# Nanobody substitutions against a GIY-YIG nuclease family protein

The target is a GIY-YIG nuclease family protein from Bacteroidota.

Target sequence: MSFVYVIESLVDQTWYTGIALDVERRLKKHNVGKNRFTKGHRPWKIIFTETHPDWESARKREKYLKSASGKRWLSKYLDEHGGDTEFPGGLRHAGTESHTGTKTYF

Starting nanobody, numbered sequentially along its chain: QVQLQESGGGLVQPGGSLRLSCAASGFTPSSYMMSWVRQAPGEGREWVSSIRVGRGSPYYADSVKGRFTIARDNVKNTLYLLMDSLKSDDTAVYYCARSSRGSGGRSWGQGTQVTVSS

Predicted structure:
């Protein structure tokens, strides 16, 4: 199972779209600064996930969500279904932060 | 065009409390986020707290969780940061920021100085 995900910066609402086998682990990598493109916008929160049967299906959806049409679709979807979704499995404290023990600067 | 004005900063002793305000005016699209960031002398800007307009889901940096509370008055279009148990490490210029979904752009205020000193 592959996942398409979109994360939103808590600082400036920049969107980043990716695919992963484990979205929660990938989010942690973004928030500790392991991705050059996302480290400057930390911290991040997941706002959308979608399950796909294989990598090829996820890649097609990722490409769509990165497009202008896909971003408009997602914005409308979030307006209708709420844009502040915690991960499945319960209410988390809304303050998922980047790095413990070291300040994150941007 | 959005304009943001921070106020409520000042000099307080360690353990003290302050309430910061950020008045927003101008065009405000729906589904945006407001944030507090801070900058200590000689350092970069540090994210402190954010809240989504509408749903009111707050987010906090680990360094302030349990001590600071972000709140929004939708009628007055004003963002607050309630700061309790202040420490010297909280000394900084505090900025209010507003963003729009997906854009990566931010509107900033001019900042308000908070100084925590004996």
């Amino acid at each position: 199972m592959s996942f398409v995900y979109v994360i939103e910066s808590l600082v400036d609402q920049t969107w980043y779209t990716g695919i992963a086998l484990d979205v929660e682990r990938r989010l942690k990598k973004h928030n500790v600064g392991k991705n050059r493109f996302t480290k400057g916008h930390r911290p991040w929160k997941i706002i959308f996930t979608e399950t796909h049967p294989d990598w090829e299906s996820a890649r097609k959806r990722e490409k769509y969500l990165k497009s202008a049409s896909g971003k408009r679709w997602l914005s409308k979807y979030l307006d209708e279904h709420g844009g502040d979704t915690e991960f499945p499995g319960g209410l988390r404290h809304a303050g998922t932060e980047s790095h413990t023990g070291t300040k994150t600067y941007f | 065009q959005v304009q943001l004005q921070e106020s409520g900063g000042g000099l307080v002793q360690p353990g003290g409390s302050l309430r910061l305000s950020c008045a927003a005016s101008g065009f405000t699209p729906s589904s945006y986020m407001m944030s507090w960031v801070r900058q200590a002398p000689g350092e970069g800007r540090e994210w402190v707290s954010s809240i989504r307009v509408g749903r009111g889901s707050p987010y906090y940096a680990d360094s302030v969780k349990g001590r600071f509370t972000i709140a929004r008055d939708n009628v007055k279009n004003t963002l607050y940061l309630l700061m309790d148990s202040l420490k010297s490490d909280d000394t900084a210029v505090y900025y209010c920021a507003r963003s729009s979904r997906g854009s990566g752009g931010r509107s900033w205020g001019q900042g308000t100085q908070v100084t925590v000193s004996s």

All structures and outcomes are computed, not measured: each effect comes from comparing how predicted interfaces score.

## CDR1 and the CDR3 glycines

Problem: What happens when the starting nanobody, the first parent sequence, takes Ser31Glu in CDR1 and Gly105Tyr in CDR3?

Solution: Predicted affinity is about unchanged, so neither substitution is kept. The binder's Tyr105 rests against target Val11, Asp12 and Phe106 and hydrogen-bonds to the Val11 backbone, whereas glycine only grazes Asp12. Glu31, however, replaces a hydrogen bond to target Asp79 with a close approach of two negative charges. Gain and penalty may cancel.

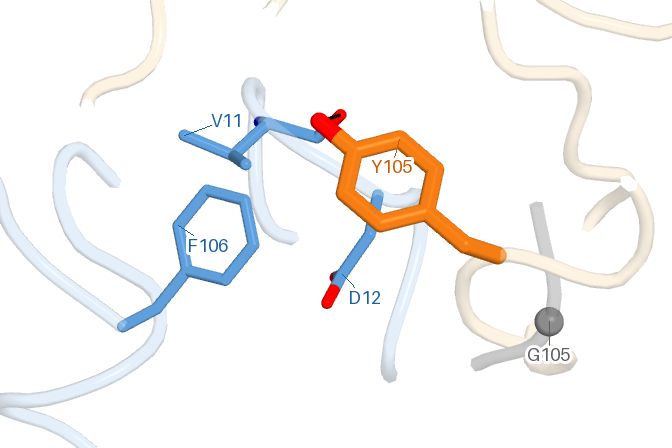
Gly105Tyr, with the old residue gray, the new one orange, and target Val11, Asp12 and Phe106 blue. Only one of the repeated predictions is pictured each time, with dashes for its possible hydrogen bonds; a bond that most other predictions lack is treated as absent in the text.

Problem: How does Gly104Tyr, one position earlier in CDR3, fare?

Solution: The variant scores below the parent sequence and is dropped. Glycine brushes target Asp12, Gln13 and Thr14, while tyrosine finds no lasting partner. The binder's Ser103 gains contacts with target Gln13 and Thr14, suggesting that the loop rearranges around a ring it cannot use.

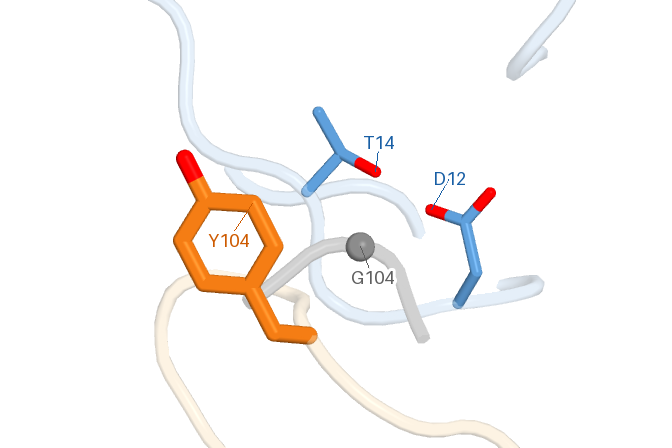
Gly104Tyr with target Asp12 and Thr14.

## CDR2 and the start of CDR3

Problem: What does Arg52Tyr do in CDR2?

Solution: Predicted affinity rises, and this variant becomes the parent sequence. Arginine forms a salt bridge with target Glu8. Tyrosine holds that partner through a hydrogen bond and also lies against target Glu8, Leu10 and Lys45. A neutral ring with a polar tip plausibly suits this mixed surface better than a positive charge near lysine, even though the binder's Tyr59 loses its hydrogen bond to target Asp84.

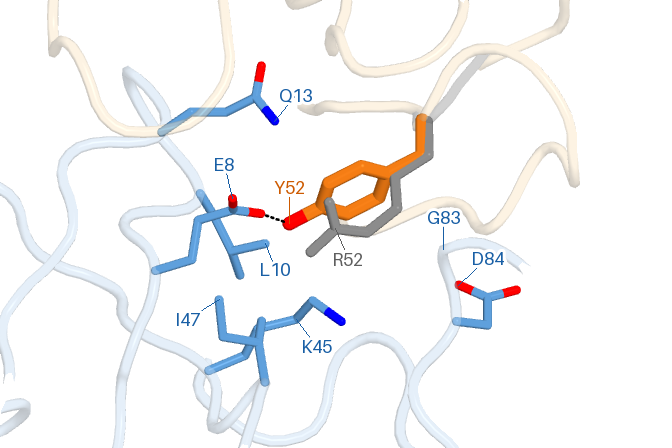
Arg52Tyr with target Glu8, Leu10, Lys45 and Asp84.

Problem: What follows from combining Tyr52Asn with Arg101Glu in CDR3?

Solution: The modelled interface deteriorates sharply, and the parent sequence stays. The short Asn52 hardly reaches target Glu8. Arg101 lies along target Trp15, Ser75 and Leu78 and forms a salt bridge with Asp79; glutamate retains some contact but brings negative charge close to target Glu8 and Asp79. Lost packing and repulsion could both contribute.

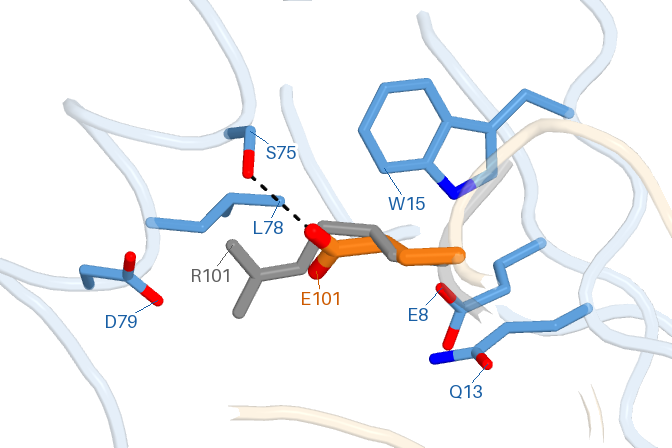
Arg101Glu with target Glu8, Trp15, Ser75 and Asp79.

Problem: How do the neutral CDR3 substitutions Ser99Asn and Arg101Thr perform together?

Solution: They come out far behind in the prediction and are discarded. Asn99 exchanges serine's hydrogen bond to target Gln13 for one to the Val11 backbone. Thr101 touches target Trp15 and bonds to Gln13, but gives up the target helix carrying Ser75, Leu78 and Asp79. That loss is a likely cause, though it is not isolated here.

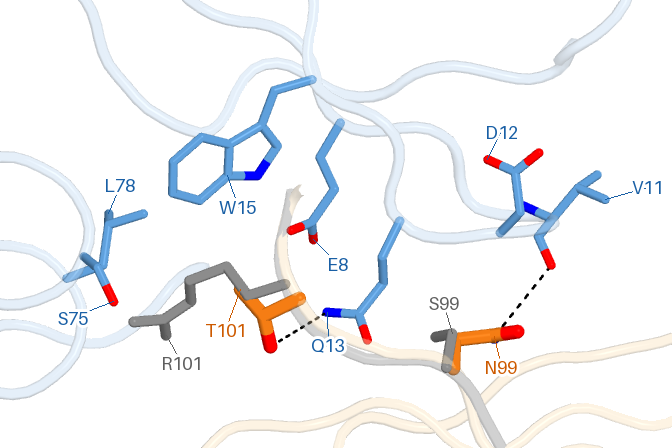
Ser99Asn and Arg101Thr with target Val11, Gln13, Trp15 and Ser75.

Problem: What if the same positions take Ser99Gln and Arg101Leu?

Solution: Predicted affinity falls steeply, and neither is kept. The variant has no reliable placement on the target, so its contacts cannot be read. Leucine cannot reproduce arginine's salt bridge, and glutamine needs more room than serine, but these remain possible reasons only.

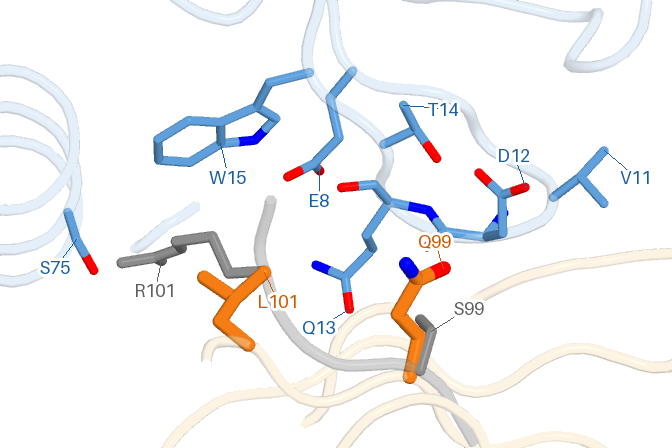
Ser99Gln and Arg101Leu laid onto the parent's pose, with target Asp12, Gln13, Trp15 and Ser75.

Problem: What is the effect of Arg55Ser in CDR2 with Ser99Asp in CDR3?

Solution: This variant scores far below the parent sequence and is set aside. Ser55 hydrogen-bonds to target Asp84, replacing arginine's contacts with Gly82 and Asp84. Asp99 loses the hydrogen bond to target Gln13 and the contact with Asp12, perhaps through repulsion between the aspartates. The nanobody shifts, and its framework residues Val37 and Arg45 stop packing against target Phe106.

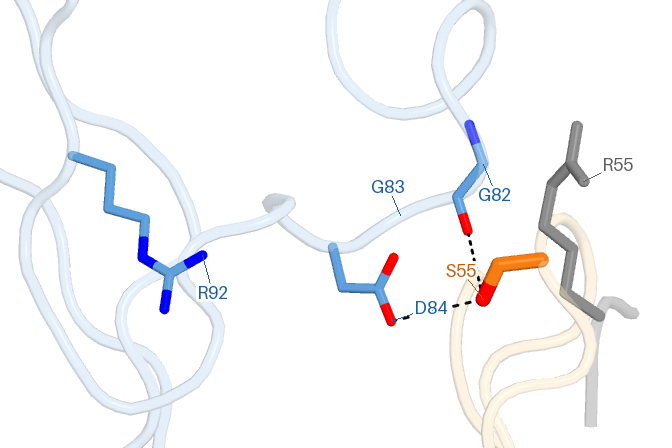
Arg55Ser with target Gly82, Gly83, Asp84 and Arg92.

Problem: And if Arg55Ser is paired with Gly105Phe in CDR3?

Solution: The modelled interface improves, and both substitutions are carried forward. Ser55 only skims target Thr85, while Phe105 covers target Val11, Asp12 and Phe106, a patch that glycine leaves almost untouched. Burying nonpolar surface is a plausible gain, although neither change is tested alone. Since Ser55 is tolerated here, Asp99 looks the likelier liability in the preceding variant.

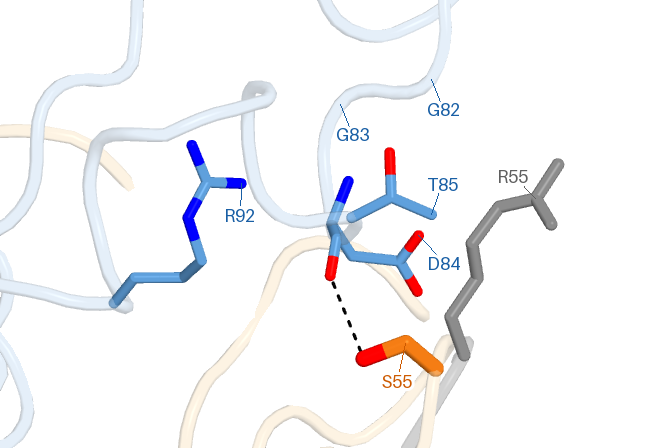
Arg55Ser with target Gly82, Asp84 and Thr85.

## Aromatic positions in CDR2 and CDR3

Problem: How does the new parent sequence respond to Ser30Gly in CDR1 and Tyr59Val in CDR2?

Solution: Predicted affinity falls a long way, so both are dropped. Position 30 has no stable target contact either way, and Val59 still meets target Leu10, as tyrosine does. Elsewhere, the binder's Ser31 and Ser100 lose backbone hydrogen bonds to target Gln13, and Arg101 leaves target Leu78. Contacts at the substituted positions do not explain so large a fall.

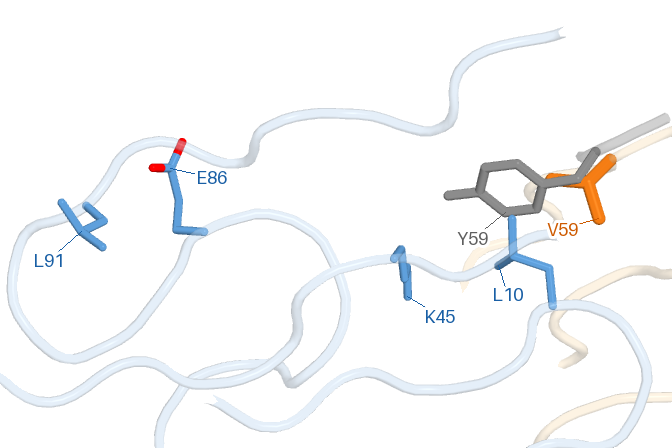
Tyr59Val with target Leu10, Lys45, Glu86 and Leu91.

Problem: What do two aliphatic substitutions, Tyr52Ile in CDR2 and Gly102Leu in CDR3, produce?

Solution: The variant comes out far behind in the prediction and is not kept. No dependable binding arrangement emerges. Isoleucine lacks the hydroxyl that tyrosine offers target Glu8, and leucine might disturb the backbone hydrogen bond between the binder's Gly102 and target Gln13.

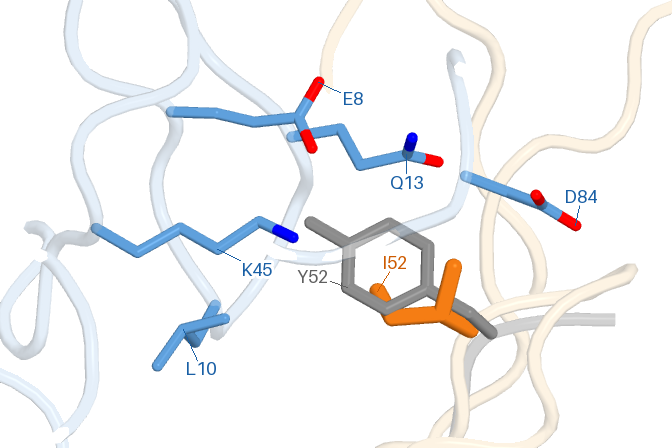
Tyr52Ile laid onto the parent's pose, with target Glu8, Leu10 and Lys45.

Problem: What happens when Gly102Leu accompanies Phe105Tyr instead?

Solution: The modelled interface deteriorates, leaving the parent sequence in place. Leu102 reaches target Trp15, Lys71 and Ser75 but loses the backbone bond to Gln13. The nanobody shifts, and its Tyr105 makes none of phenylalanine's steady contacts. Tyrosine does occupy that patch in the first variant, so the shift may matter more than the added hydroxyl.

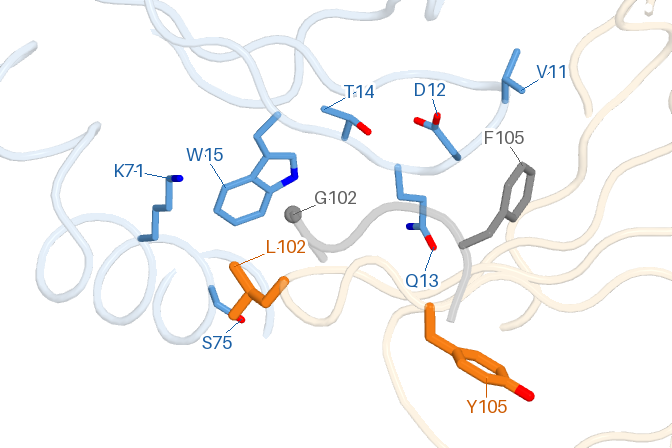
Gly102Leu and Phe105Tyr with target Val11, Asp12, Gln13, Trp15 and Lys71.

Problem: How does Tyr52Trp alone compare with the parent sequence?

Solution: It scores far below, and tyrosine stays. The prediction yields no trustworthy pose. Tryptophan is bulkier and has no hydroxyl, so it may be unable to combine tyrosine's bond to target Glu8 with its fit against Leu10 and Lys45. An aromatic ring alone appears insufficient.

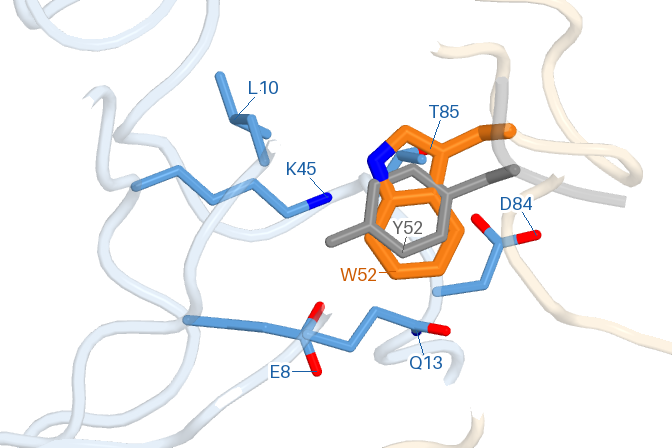
Tyr52Trp with target Glu8, Leu10, Lys45 and Asp84.

## Around target Gln13 and Leu10

Problem: What results from Tyr32Ser in CDR1 together with Ser100Glu in CDR3?

Solution: The pair comes out ahead in the prediction and joins the parent sequence. Position 32 only grazes target Gln13 before and after, and position 100 keeps its backbone hydrogen bond to that residue. The binder's Asp62 loses contact with target Thr100. These contacts do not explain the gain, and neither substitution can be credited separately.

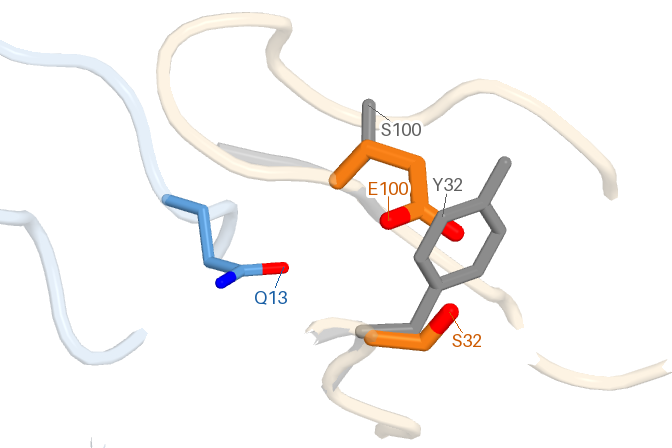
Tyr32Ser and Ser100Glu with target Gln13.

Problem: On this background, what does Gly102Arg do in CDR3?

Solution: Predicted affinity falls, so glycine remains. Arginine preserves the backbone bond to target Gln13 and adds contact with Trp15 and Lys71. However, the binder's Ser35 loses its bond to the target Val11 backbone, and Arg101 its packing against target Ser75. Placing positive charge beside lysine may also carry a cost.

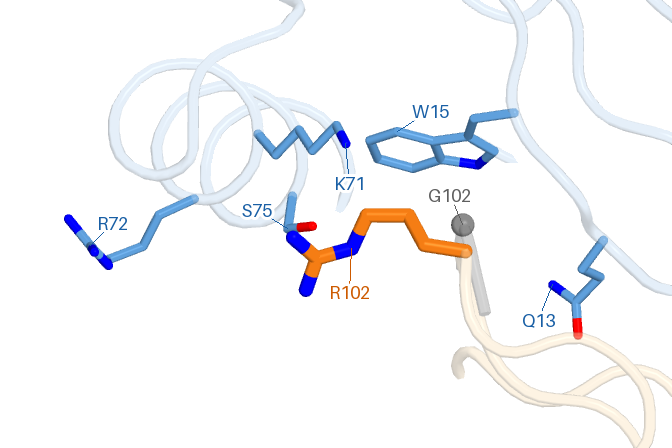
Gly102Arg with target Gln13, Trp15, Lys71 and Arg72.

Problem: How does Tyr59Arg fare in CDR2?

Solution: It scores below the parent sequence and is dropped. Both residues touch target Leu10, but arginine loses tyrosine's hydrogen bond to target Glu86 and forms no salt bridge in return. The binder's Trp47 also leaves target Pro43. As valine likewise keeps the Leu10 contact in a losing variant, tyrosine's shape and hydroxyl may matter beyond that contact.

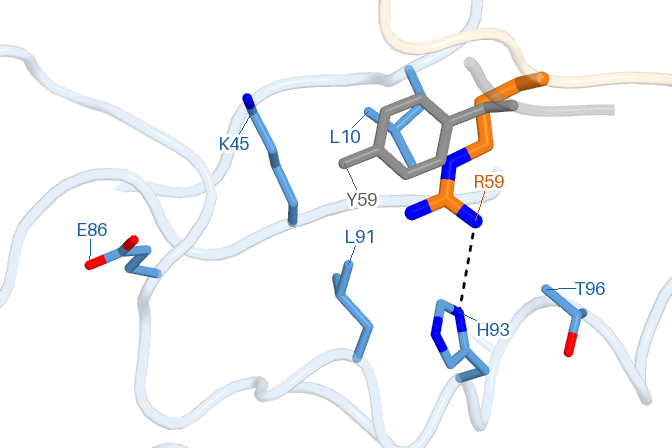
Tyr59Arg with target Leu10, Lys45 and Glu86.

Problem: What is the joint effect of Tyr52His and Ser55Asn in CDR2?

Solution: The modelled interface deteriorates, and neither is retained. Histidine keeps contact with target Asp84 but loses the bond to Glu8 and the packing against Leu10 and Lys45. Asn55 hydrogen-bonds to target Asp84 in place of serine's backbone bond. The smaller ring seems the likelier cause, consistent with the other replacements of Tyr52.

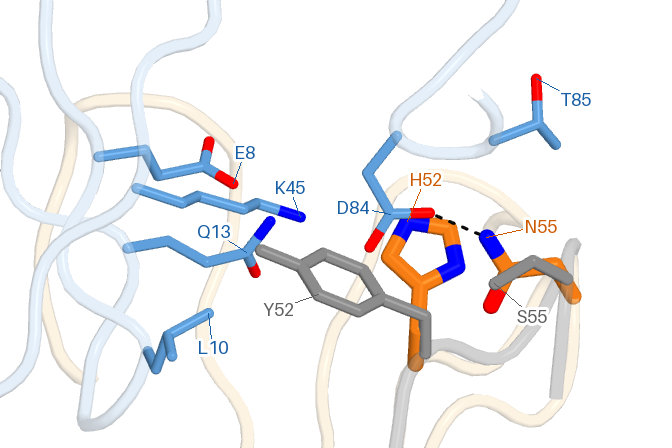
Tyr52His and Ser55Asn with target Glu8, Leu10, Lys45 and Asp84.

Problem: What does shortening a CDR3 side chain through Glu100Asp do?

Solution: The variant scores about level with the parent sequence, which keeps Glu100. Both acids bond to target Gln13 through the backbone, which probably makes their difference in length unimportant.

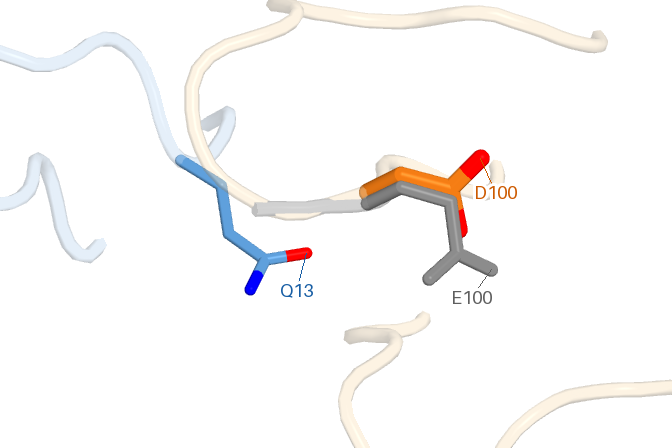
Glu100Asp with target Gln13.

Problem: How do Ser31Asn in CDR1 and Gly102Tyr in CDR3 perform together?

Solution: Predicted affinity holds roughly steady, and the parent sequence stays. Both positions keep their backbone bonds to target Gln13. Asn31 adds a hydrogen bond to target Asp79, and Tyr102 leans on target Trp15 and Lys71. Losses elsewhere may offset this: the binder's Ser55 and Gly104 lose bonds to target Asp84 and Asp12, respectively, and Arg101 no longer packs against target Ser75.

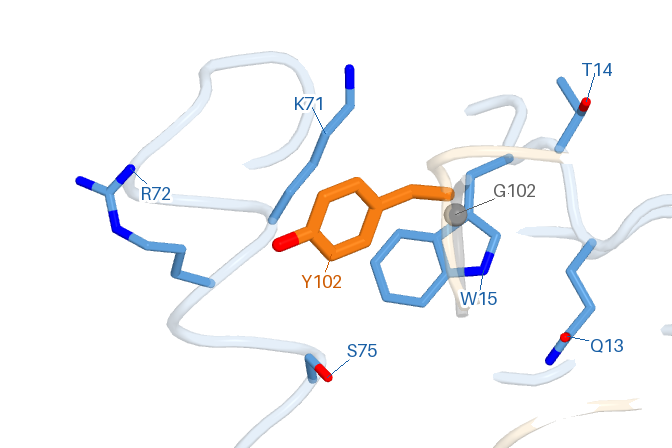
Gly102Tyr with target Gln13, Trp15, Lys71 and Ser75.

## The whole interface

The best design carries Tyr32Ser, Arg52Tyr, Arg55Ser, Ser100Glu and Gly105Phe. It scores far above the starting nanobody, and its interface is predicted with confidence.

Final sequence: QVQLQESGGGLVQPGGSLRLSCAASGFTPSSSMMSWVRQAPGEGREWVSSIYVGSGSPYYADSVKGRFTIARDNVKNTLYLLMDSLKSDDTAVYYCARSERGSGFRSWGQGTQVTVSS

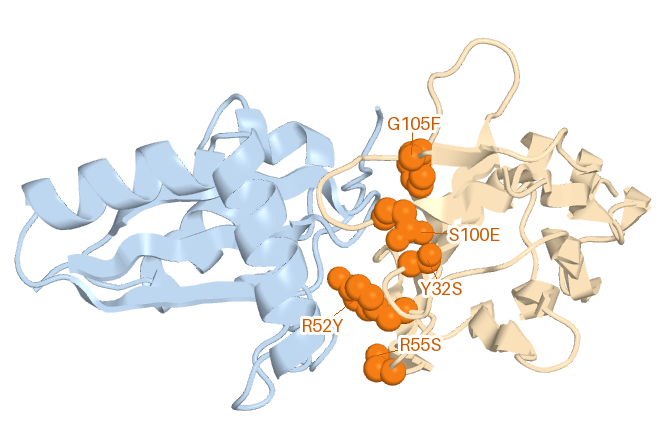
The final complex, with the target pale blue, the binder pale orange, and side chains that differ from the start as orange spheres.

In CDR2, the predictions favor tyrosines at binder positions 52 and 59, which both rest against target Leu10 and hydrogen-bond to target Glu8 and Glu86, respectively. In CDR3, they favor a long, positive Arg101 reaching from target Trp15 to Asp79, a small, neutral Ser99, and Phe105 against target Val11, Asp12 and Phe106, although these preferences rest on paired substitutions.

The backbones of binder residues 31, 33, 100 and 102 hold target Gln13, and no tested variant improves on glycine at 102 or 104. The framework contributes too: Trp47 meets target Leu10, Val11 and Pro43, while Val37, Arg45 and Trp108 surround target Phe106.

The predictions argue against replacing either CDR2 tyrosine or Arg101, against acidic side chains close to target Asp12 or Asp79, and against added bulk that gains local contacts at the expense of existing backbone hydrogen bonds.